User: The target is a phage repressor protein from unclassified Haloferax.

Target sequence: MTGNDDKILELLAQGRLALSKKAIMVNFELSGIDISYSTVKRRLPMLEDAGLVELVREQGGYYRITDQGISYLNEEFEPPEI

Starting minibinder: NNPPAAASAASAAENAAAAEQTLKLLKRLGIDADEFINRNQGADREGKIRILEEFLRKVRRHDTSIPLTQVVIRQTEDTIARKRAQ

Computed backbone of the complex, before any changes:
Amino acid sequence: MTGNDDKILELLAQGRLALSKKAIMVNFELSGIDISYSTVKRRLPMLEDAGLVELVREQGGYYRITDQGISYLNEEFEPPEI
Amino acid sequence: NNPPAAASAASAAENAAAAEQTLKLLKRLGIDADEFINRNQGADREGKIRILEEFLRKVRRHDTSIPLTQVVIRQTEDTIARKRAQ
Repeated sequence: MTGNDDKILELLAQGRLALSKKAIMVNFELSGIDISYSTVKRRLPMLEDAGLVELVREQGGYYRITDQGISYLNEEFEPPEI
Repeated sequence: NNPPAAASAASAAENAAAAEQTLKLLKRLGIDADEFINRNQGADREGKIRILEEFLRKVRRHDTSIPLTQVVIRQTEDTIARKRAQ
């Protein structure tokens, strides 16, 4: 998992709606998140293989975050340290 | 885990609507989304600022009373400010 993966998951977690790869990229550009389009295209299938997102429409590449993806964000956000 | 359900639902719905509708906004403005992405990806910090300022000029010339447009303007302005501070 990378810091780029966290940014993708965080965007998808905002509304839990499916976003196309292109919509993800436009939102990153407007938000100033510097992740390449090739990275987004490569990472989304890997996040799906890990069960953190799901592909809900193959045409256009529409992905939605899963409950596992939400749990991942919660665990990484404040891990136990003591 | 942070957000209260009611406040997060309202904010999340607004953010989700903006995120999904951003491609429609680009289309209304006559901006090709692939071209927009490619220009930004190929630009350095100052180039990205210029592209976002151009985008803001186009958005501001359209109806700014629509909530989506207001969200996108604020987001883009915040991004420009952050990039200038770097």

All structures and binding effects here are computed, not measured. What happens when the binder takes L23H and N40K?

Expert: Predicted affinity falls sharply. Binder L23 originally rests against target K22, A23 and V26, and binder N40 against target E29, but the variant cannot be placed reliably. A polar histidine may suit that largely nonpolar patch poorly, though either change could be responsible.

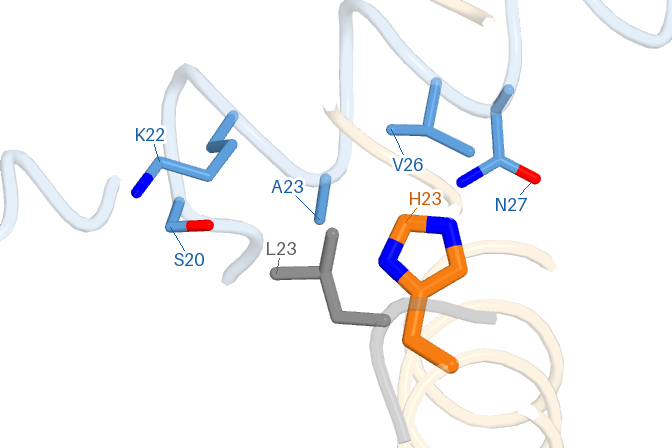
L23H overlaid on the starting pose, with the old side chain gray, the new one orange, and target residues including K22, A23 and V26 blue. These views use one predicted model apiece and draw its polar contacts as dashes; the description keeps to bonds found in a majority of the models.

User: What about L23F with I37G?

Expert: This pair is strongly disfavored by the calculation, and no dependable binding arrangement emerges. Glycine removes the binder side chain that covers target M25, V26 and Y37 and may loosen helix 2, while phenylalanine may crowd the leucine's site.

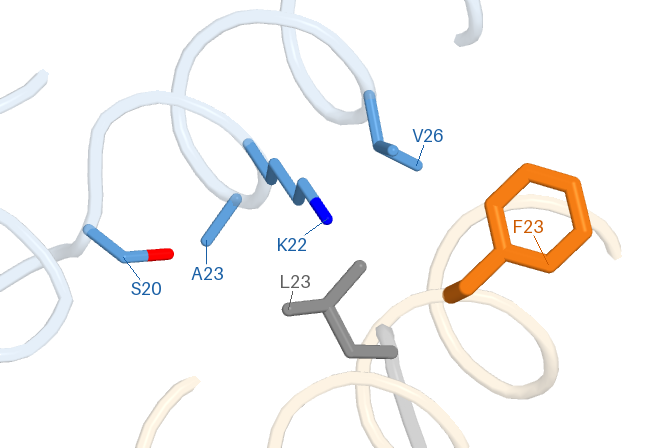
L23F beside target S20, K22, A23 and V26.

User: And N40K with Q41F?

Expert: The variant is expected to be a much weaker binder, with its placement uncertain. Binder Q41 hydrogen bonds to target E29 and the backbone of Y37, which a phenylalanine side chain cannot do. Any attraction between the new lysine and target E29 is apparently insufficient.

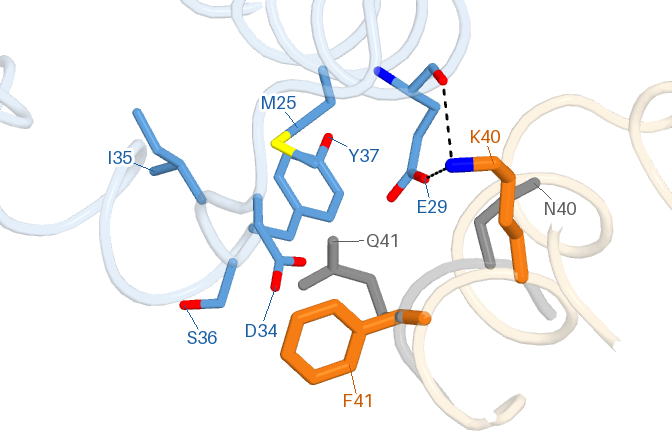
Q41F and N40K near target E29, S36 and Y37.

User: How do D34S and L52R fare?

Expert: They are computed to be highly unfavorable, leaving no trustworthy complex. Serine gives up the binder's salt bridge to target K22. Binder L52 only grazes target E29 and L30, so arginine there might instead disturb the binder's own helical packing.

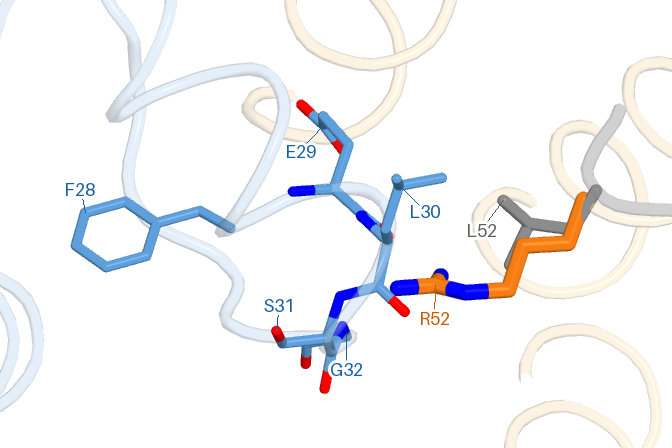
L52R overlaid on the starting pose, near target E29 and L30.

User: What does D34W do alone?

Expert: Predicted affinity drops steeply, and the binder has no clear placement. A bulky, neutral ring replaces the carboxylate paired with target K22, which suggests that the charge, the small size or both matter here.

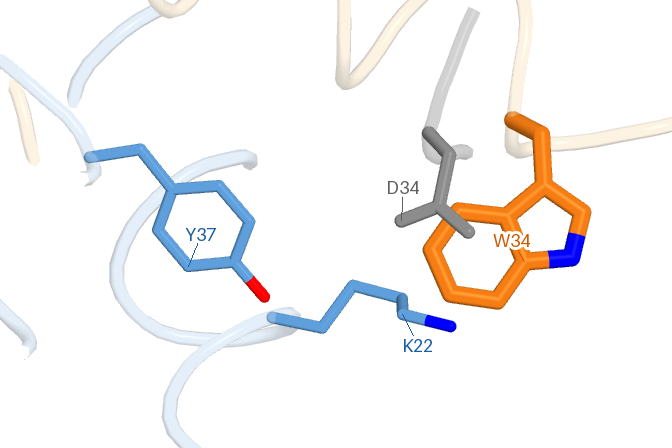
D34W overlaid on the starting pose, beside target K22 and Y37.

User: What about R57A and K58M?

Expert: The calculation strongly disfavors them and cannot settle on a complex. Neither original binder residue touches the target consistently, so the contacts do not explain this.

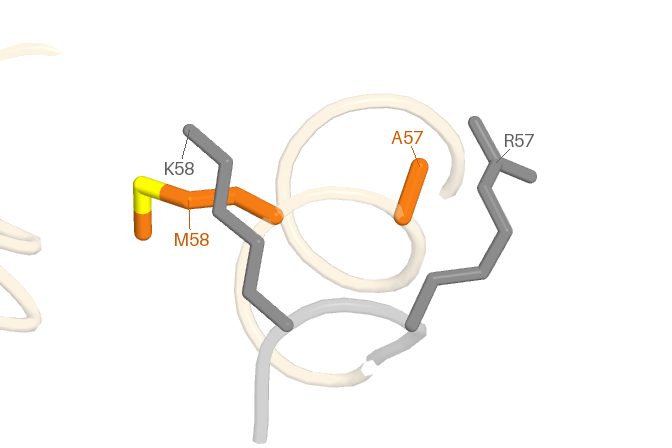
R57A and K58M overlaid on the starting pose, with no target residue near enough to draw.

User: And A19Y with T22Q?

Expert: A much weaker binder is expected. Binder A19 touches target L19 and hydrogen bonds through its backbone to target N27. Tyrosine lies against target L11, L19 and N27 and hydrogen bonds to Q14, while binder position 22 trades target V26 for L30. The binder also shifts, and its T79 stops packing against target S31, so the new contacts may come at the expense of the overall fit.

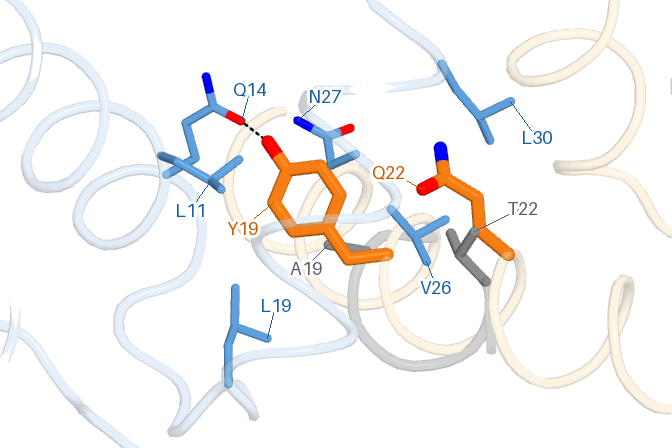
A19Y and T22Q among target L11, Q14, L19, V26, N27 and L30.

User: What does L26F do?

Expert: Predicted affinity rises, making this variant the running best. Both leucine and phenylalanine at this helix 1 position contact target V26. The partner is unchanged, but the broader ring plausibly covers that hydrophobic surface more fully.

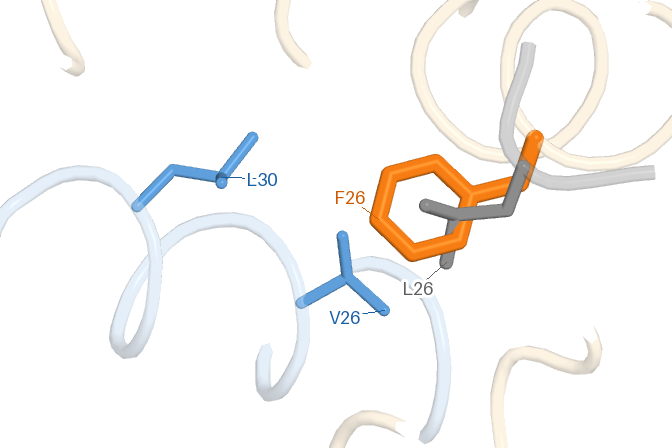
L26F beside target V26 and L30.

User: With L26F carried forward, how do Q41F and K83L fare?

Expert: They are computed to be very unfavorable. Binder F41 lies along target D34, I35 and S36 but lacks the glutamine's hydrogen bonds. Binder K83 only brushes target G32 and D34 in the running best, and leucine makes no lasting contact. Binder T79 also loses its bond to the target S31 backbone, although binder E20 gains one to the target S20 backbone. The polar losses may outweigh the gains.

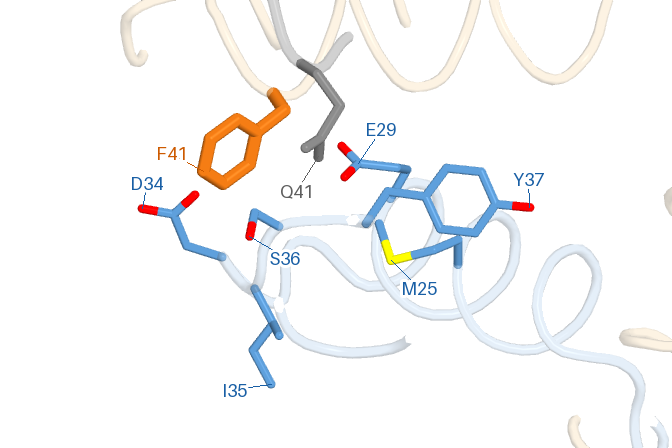
Q41F near target E29, D34, I35, S36 and Y37.

User: What about L29A with K83R?

Expert: This variant is favored by the calculation and becomes the running best. Binder R83 forms a salt bridge with target D34, which the lysine scarcely reaches. Binder F36 and I37 also gain contact with target E29, while binder T22 leaves target V26. Arginine's long reach is a plausible explanation, since binder position 29 has no consistent target contact before or after, but the changes are not tested separately.

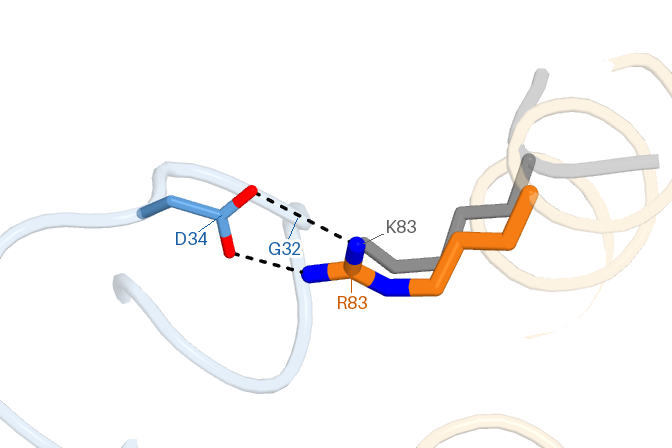
K83R beside target G32 and D34.

User: Keeping those, what happens with F36Y and R82P?

Expert: Predicted affinity falls a long way. Binder F36 touches target E29 and L30, whereas tyrosine keeps only E29. Proline removes binder R82's hydrogen bond to the target S31 backbone and may distort helix 4. That would fit the loss of binder R83's salt bridge and of binder Q75's contact with target S31.

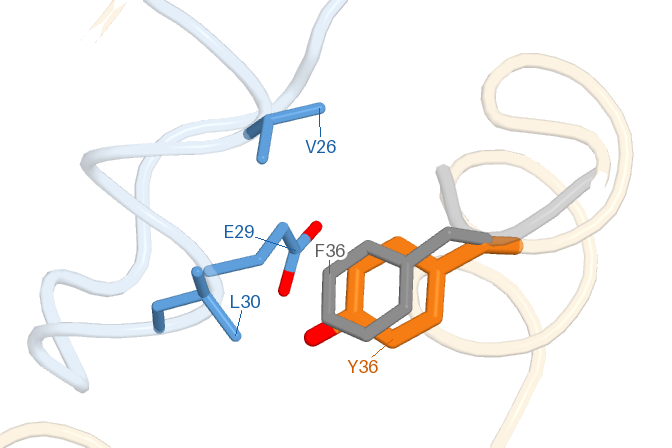
F36Y near target V26, E29 and L30.

User: And I37T?

Expert: Predicted affinity is essentially unchanged, so the running best keeps isoleucine. Binder I37 spans target K22, M25, V26, E29 and Y37. The smaller threonine retains M25 and E29 and hydrogen bonds to E29, perhaps compensating for the lost nonpolar contact.

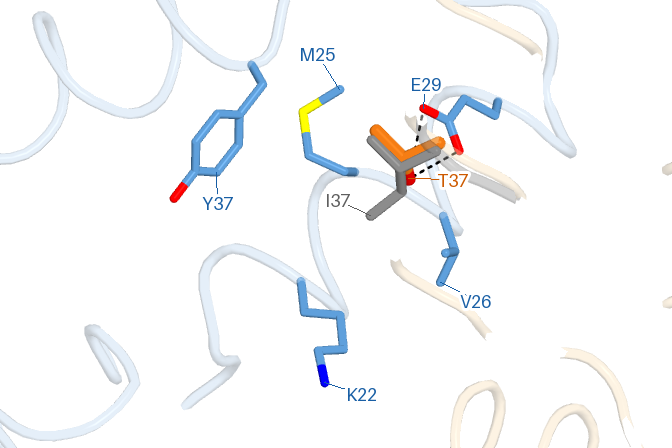
I37T among target K22, M25, V26, E29 and Y37.

User: How about T22I with N40H?

Expert: The variant is expected to be a stronger binder and takes over as the running best. Binder position 22 exchanges a hydrogen bond to target N27 for contact with target A23, V26 and L30, a nonpolar surface well suited to isoleucine. Binder H40 stays against target E29 and adds a hydrogen bond to it. Nearby contacts rearrange, with binder A16 and E20 meeting target Q14 and L17, respectively, and binder L23 leaving target V26. Either change, or both, could supply the gain.

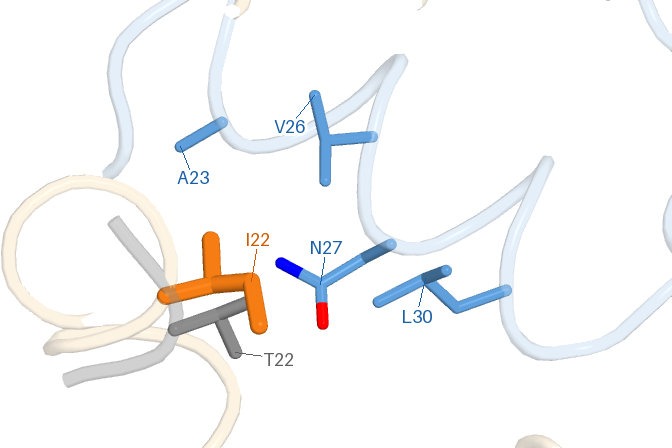
T22I beside target A23, V26, N27 and L30.

User: On that background, what do L23F and R83L do?

Expert: They are heavily disfavored by the calculation. Binder F23 touches target K22 and A23 as leucine does, but binder L83 loses the salt bridge to target D34. The binder shifts, and its A19 loses the backbone bond to target N27. Both the missing charge and the extra bulk may contribute.

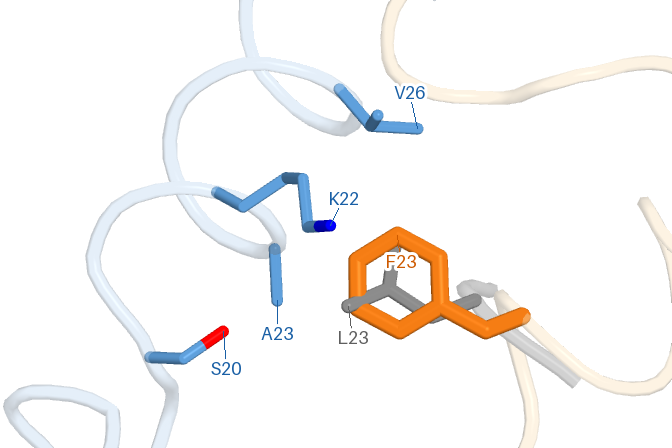
L23F near target S20, K22, A23 and V26.

User: What about Q41W and Q75I?

Expert: The pair is computed to be about neutral and is not kept. Binder Q41 touches target S36 and Y37 and bonds to the Y37 backbone. Tryptophan instead lies along target D34, I35 and S36, with its own backbone bonding to target E29, which may be an even trade. Binder position 75 keeps target S31 but loses L30.

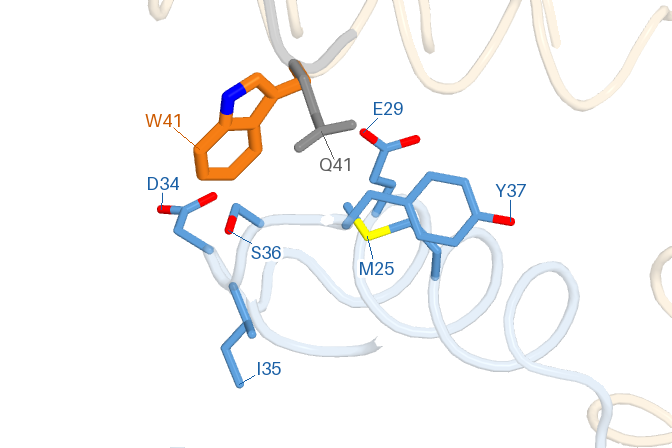
Q41W near target E29, D34, I35, S36 and Y37.

User: And H40R?

Expert: Predicted affinity falls sharply. Arginine replaces the histidine's hydrogen bond with a salt bridge to target E29, and binder K48 gains one to target D34. However, binder E20 loses target L17, binder I22 loses target A23, and binder D34 sits less closely against target K22. Accommodating the longer side chain may cost more than the charge pairs return.

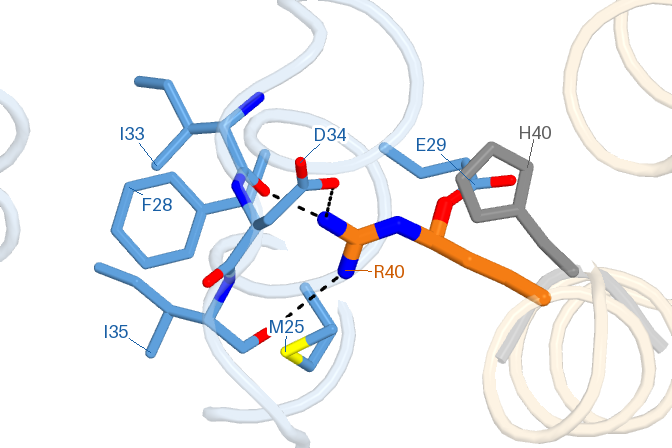
H40R near target M25, F28, E29 and D34.

User: How do A19K and F55L fare?

Expert: The result is expected to be a far weaker binder, and its position on the target is unresolved. Binder A19 sits close enough for its backbone to bond to target N27, so a long, charged lysine may not fit. F55L also shrinks a binder side chain that meets target L30.

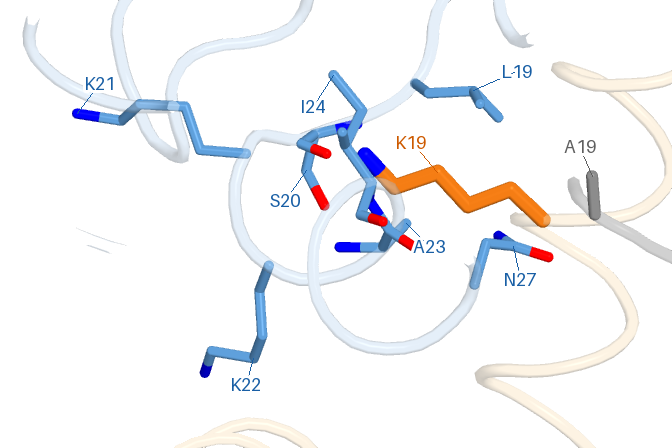
A19K overlaid on the running best's pose, near target L19, A23 and N27.

User: What about P3I with R82H?

Expert: Predicted affinity holds about level, and the running best stands. Binder position 3, in a loop, has no persistent target contact either way. Histidine loses binder R82's bond to the target S31 backbone, and binder T79 loses its bond there too, suggesting that these are dispensable in this setting.

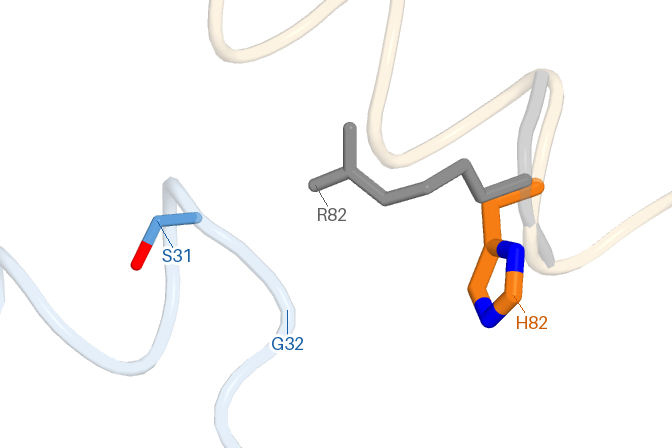
R82H beside target S31 and G32.

User: And D34E with F55L?

Expert: The calculation disfavors this pair, so it is not kept. Binder E34 retains the negative charge but touches target Y37 instead of pairing with K22, while binder L55 still meets target L30. Binder E20 gains hydrogen bonds to target S20, but binder A19 loses its bond to target N27. Side-chain length may matter for the salt bridge, though F55L could share the blame.

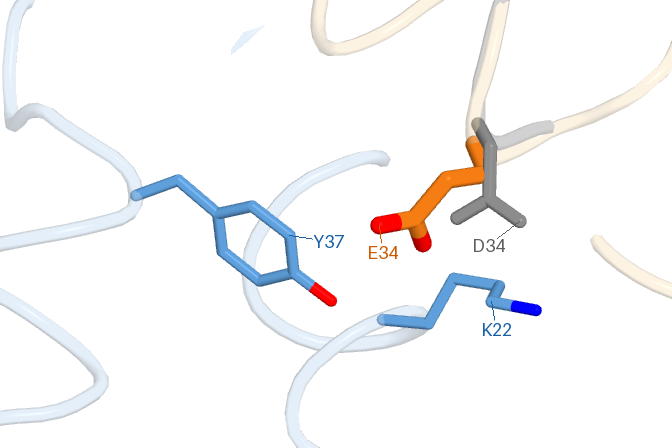
D34E beside target K22 and Y37.

User: Which design comes out best overall?

Expert: The one carrying T22I, L26F, L29A, N40H and K83R. It is expected to be a much stronger binder than the start, and its interface is predicted with confidence.

Its sequence is: NNPPAAASAASAAENAAAAEQILKLFKRAGIDADEFINRHQGADREGKIRILEEFLRKVRRHDTSIPLTQVVIRQTEDTIARRRAQ

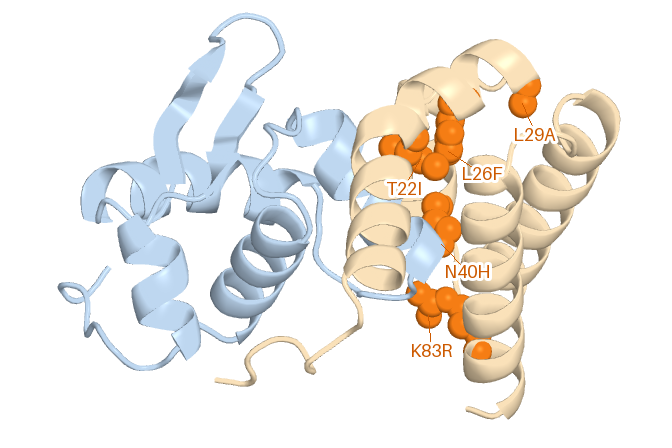
The whole final complex, with the target pale blue, the binder pale orange, and side chains that differ from the start as orange spheres.

User: What does this target want from a binder?

Expert: The predictions favor hydrophobic coverage of the target helix bearing A23, M25, V26 and L30, supplied by binder I22, L23, F26, F36, I37 and F55. Phenylalanine at 26 is the only gain isolated by a single change, and threonine is tolerated at 37.

Around that patch, they favor polar partners of suitable length: binder D34 for target K22, binder H40 for target E29, and binder R83 for target D34. Small binder A19 lets the backbone approach target N27, while binder Q41 and T79 bond to the target backbone. Variants with tryptophan at binder 41 or histidine at 82 break even.

The predictions argue against tryptophan at binder 34 and arginine at 40. From paired changes, and so less certainly, they also discourage bulk at 19, histidine or phenylalanine at 23, lysine at 40, phenylalanine at 41, leucine at 55 or 83, and glycine or proline in the contacting helices. A new contact appears to help only when the rest of the interface stays well seated.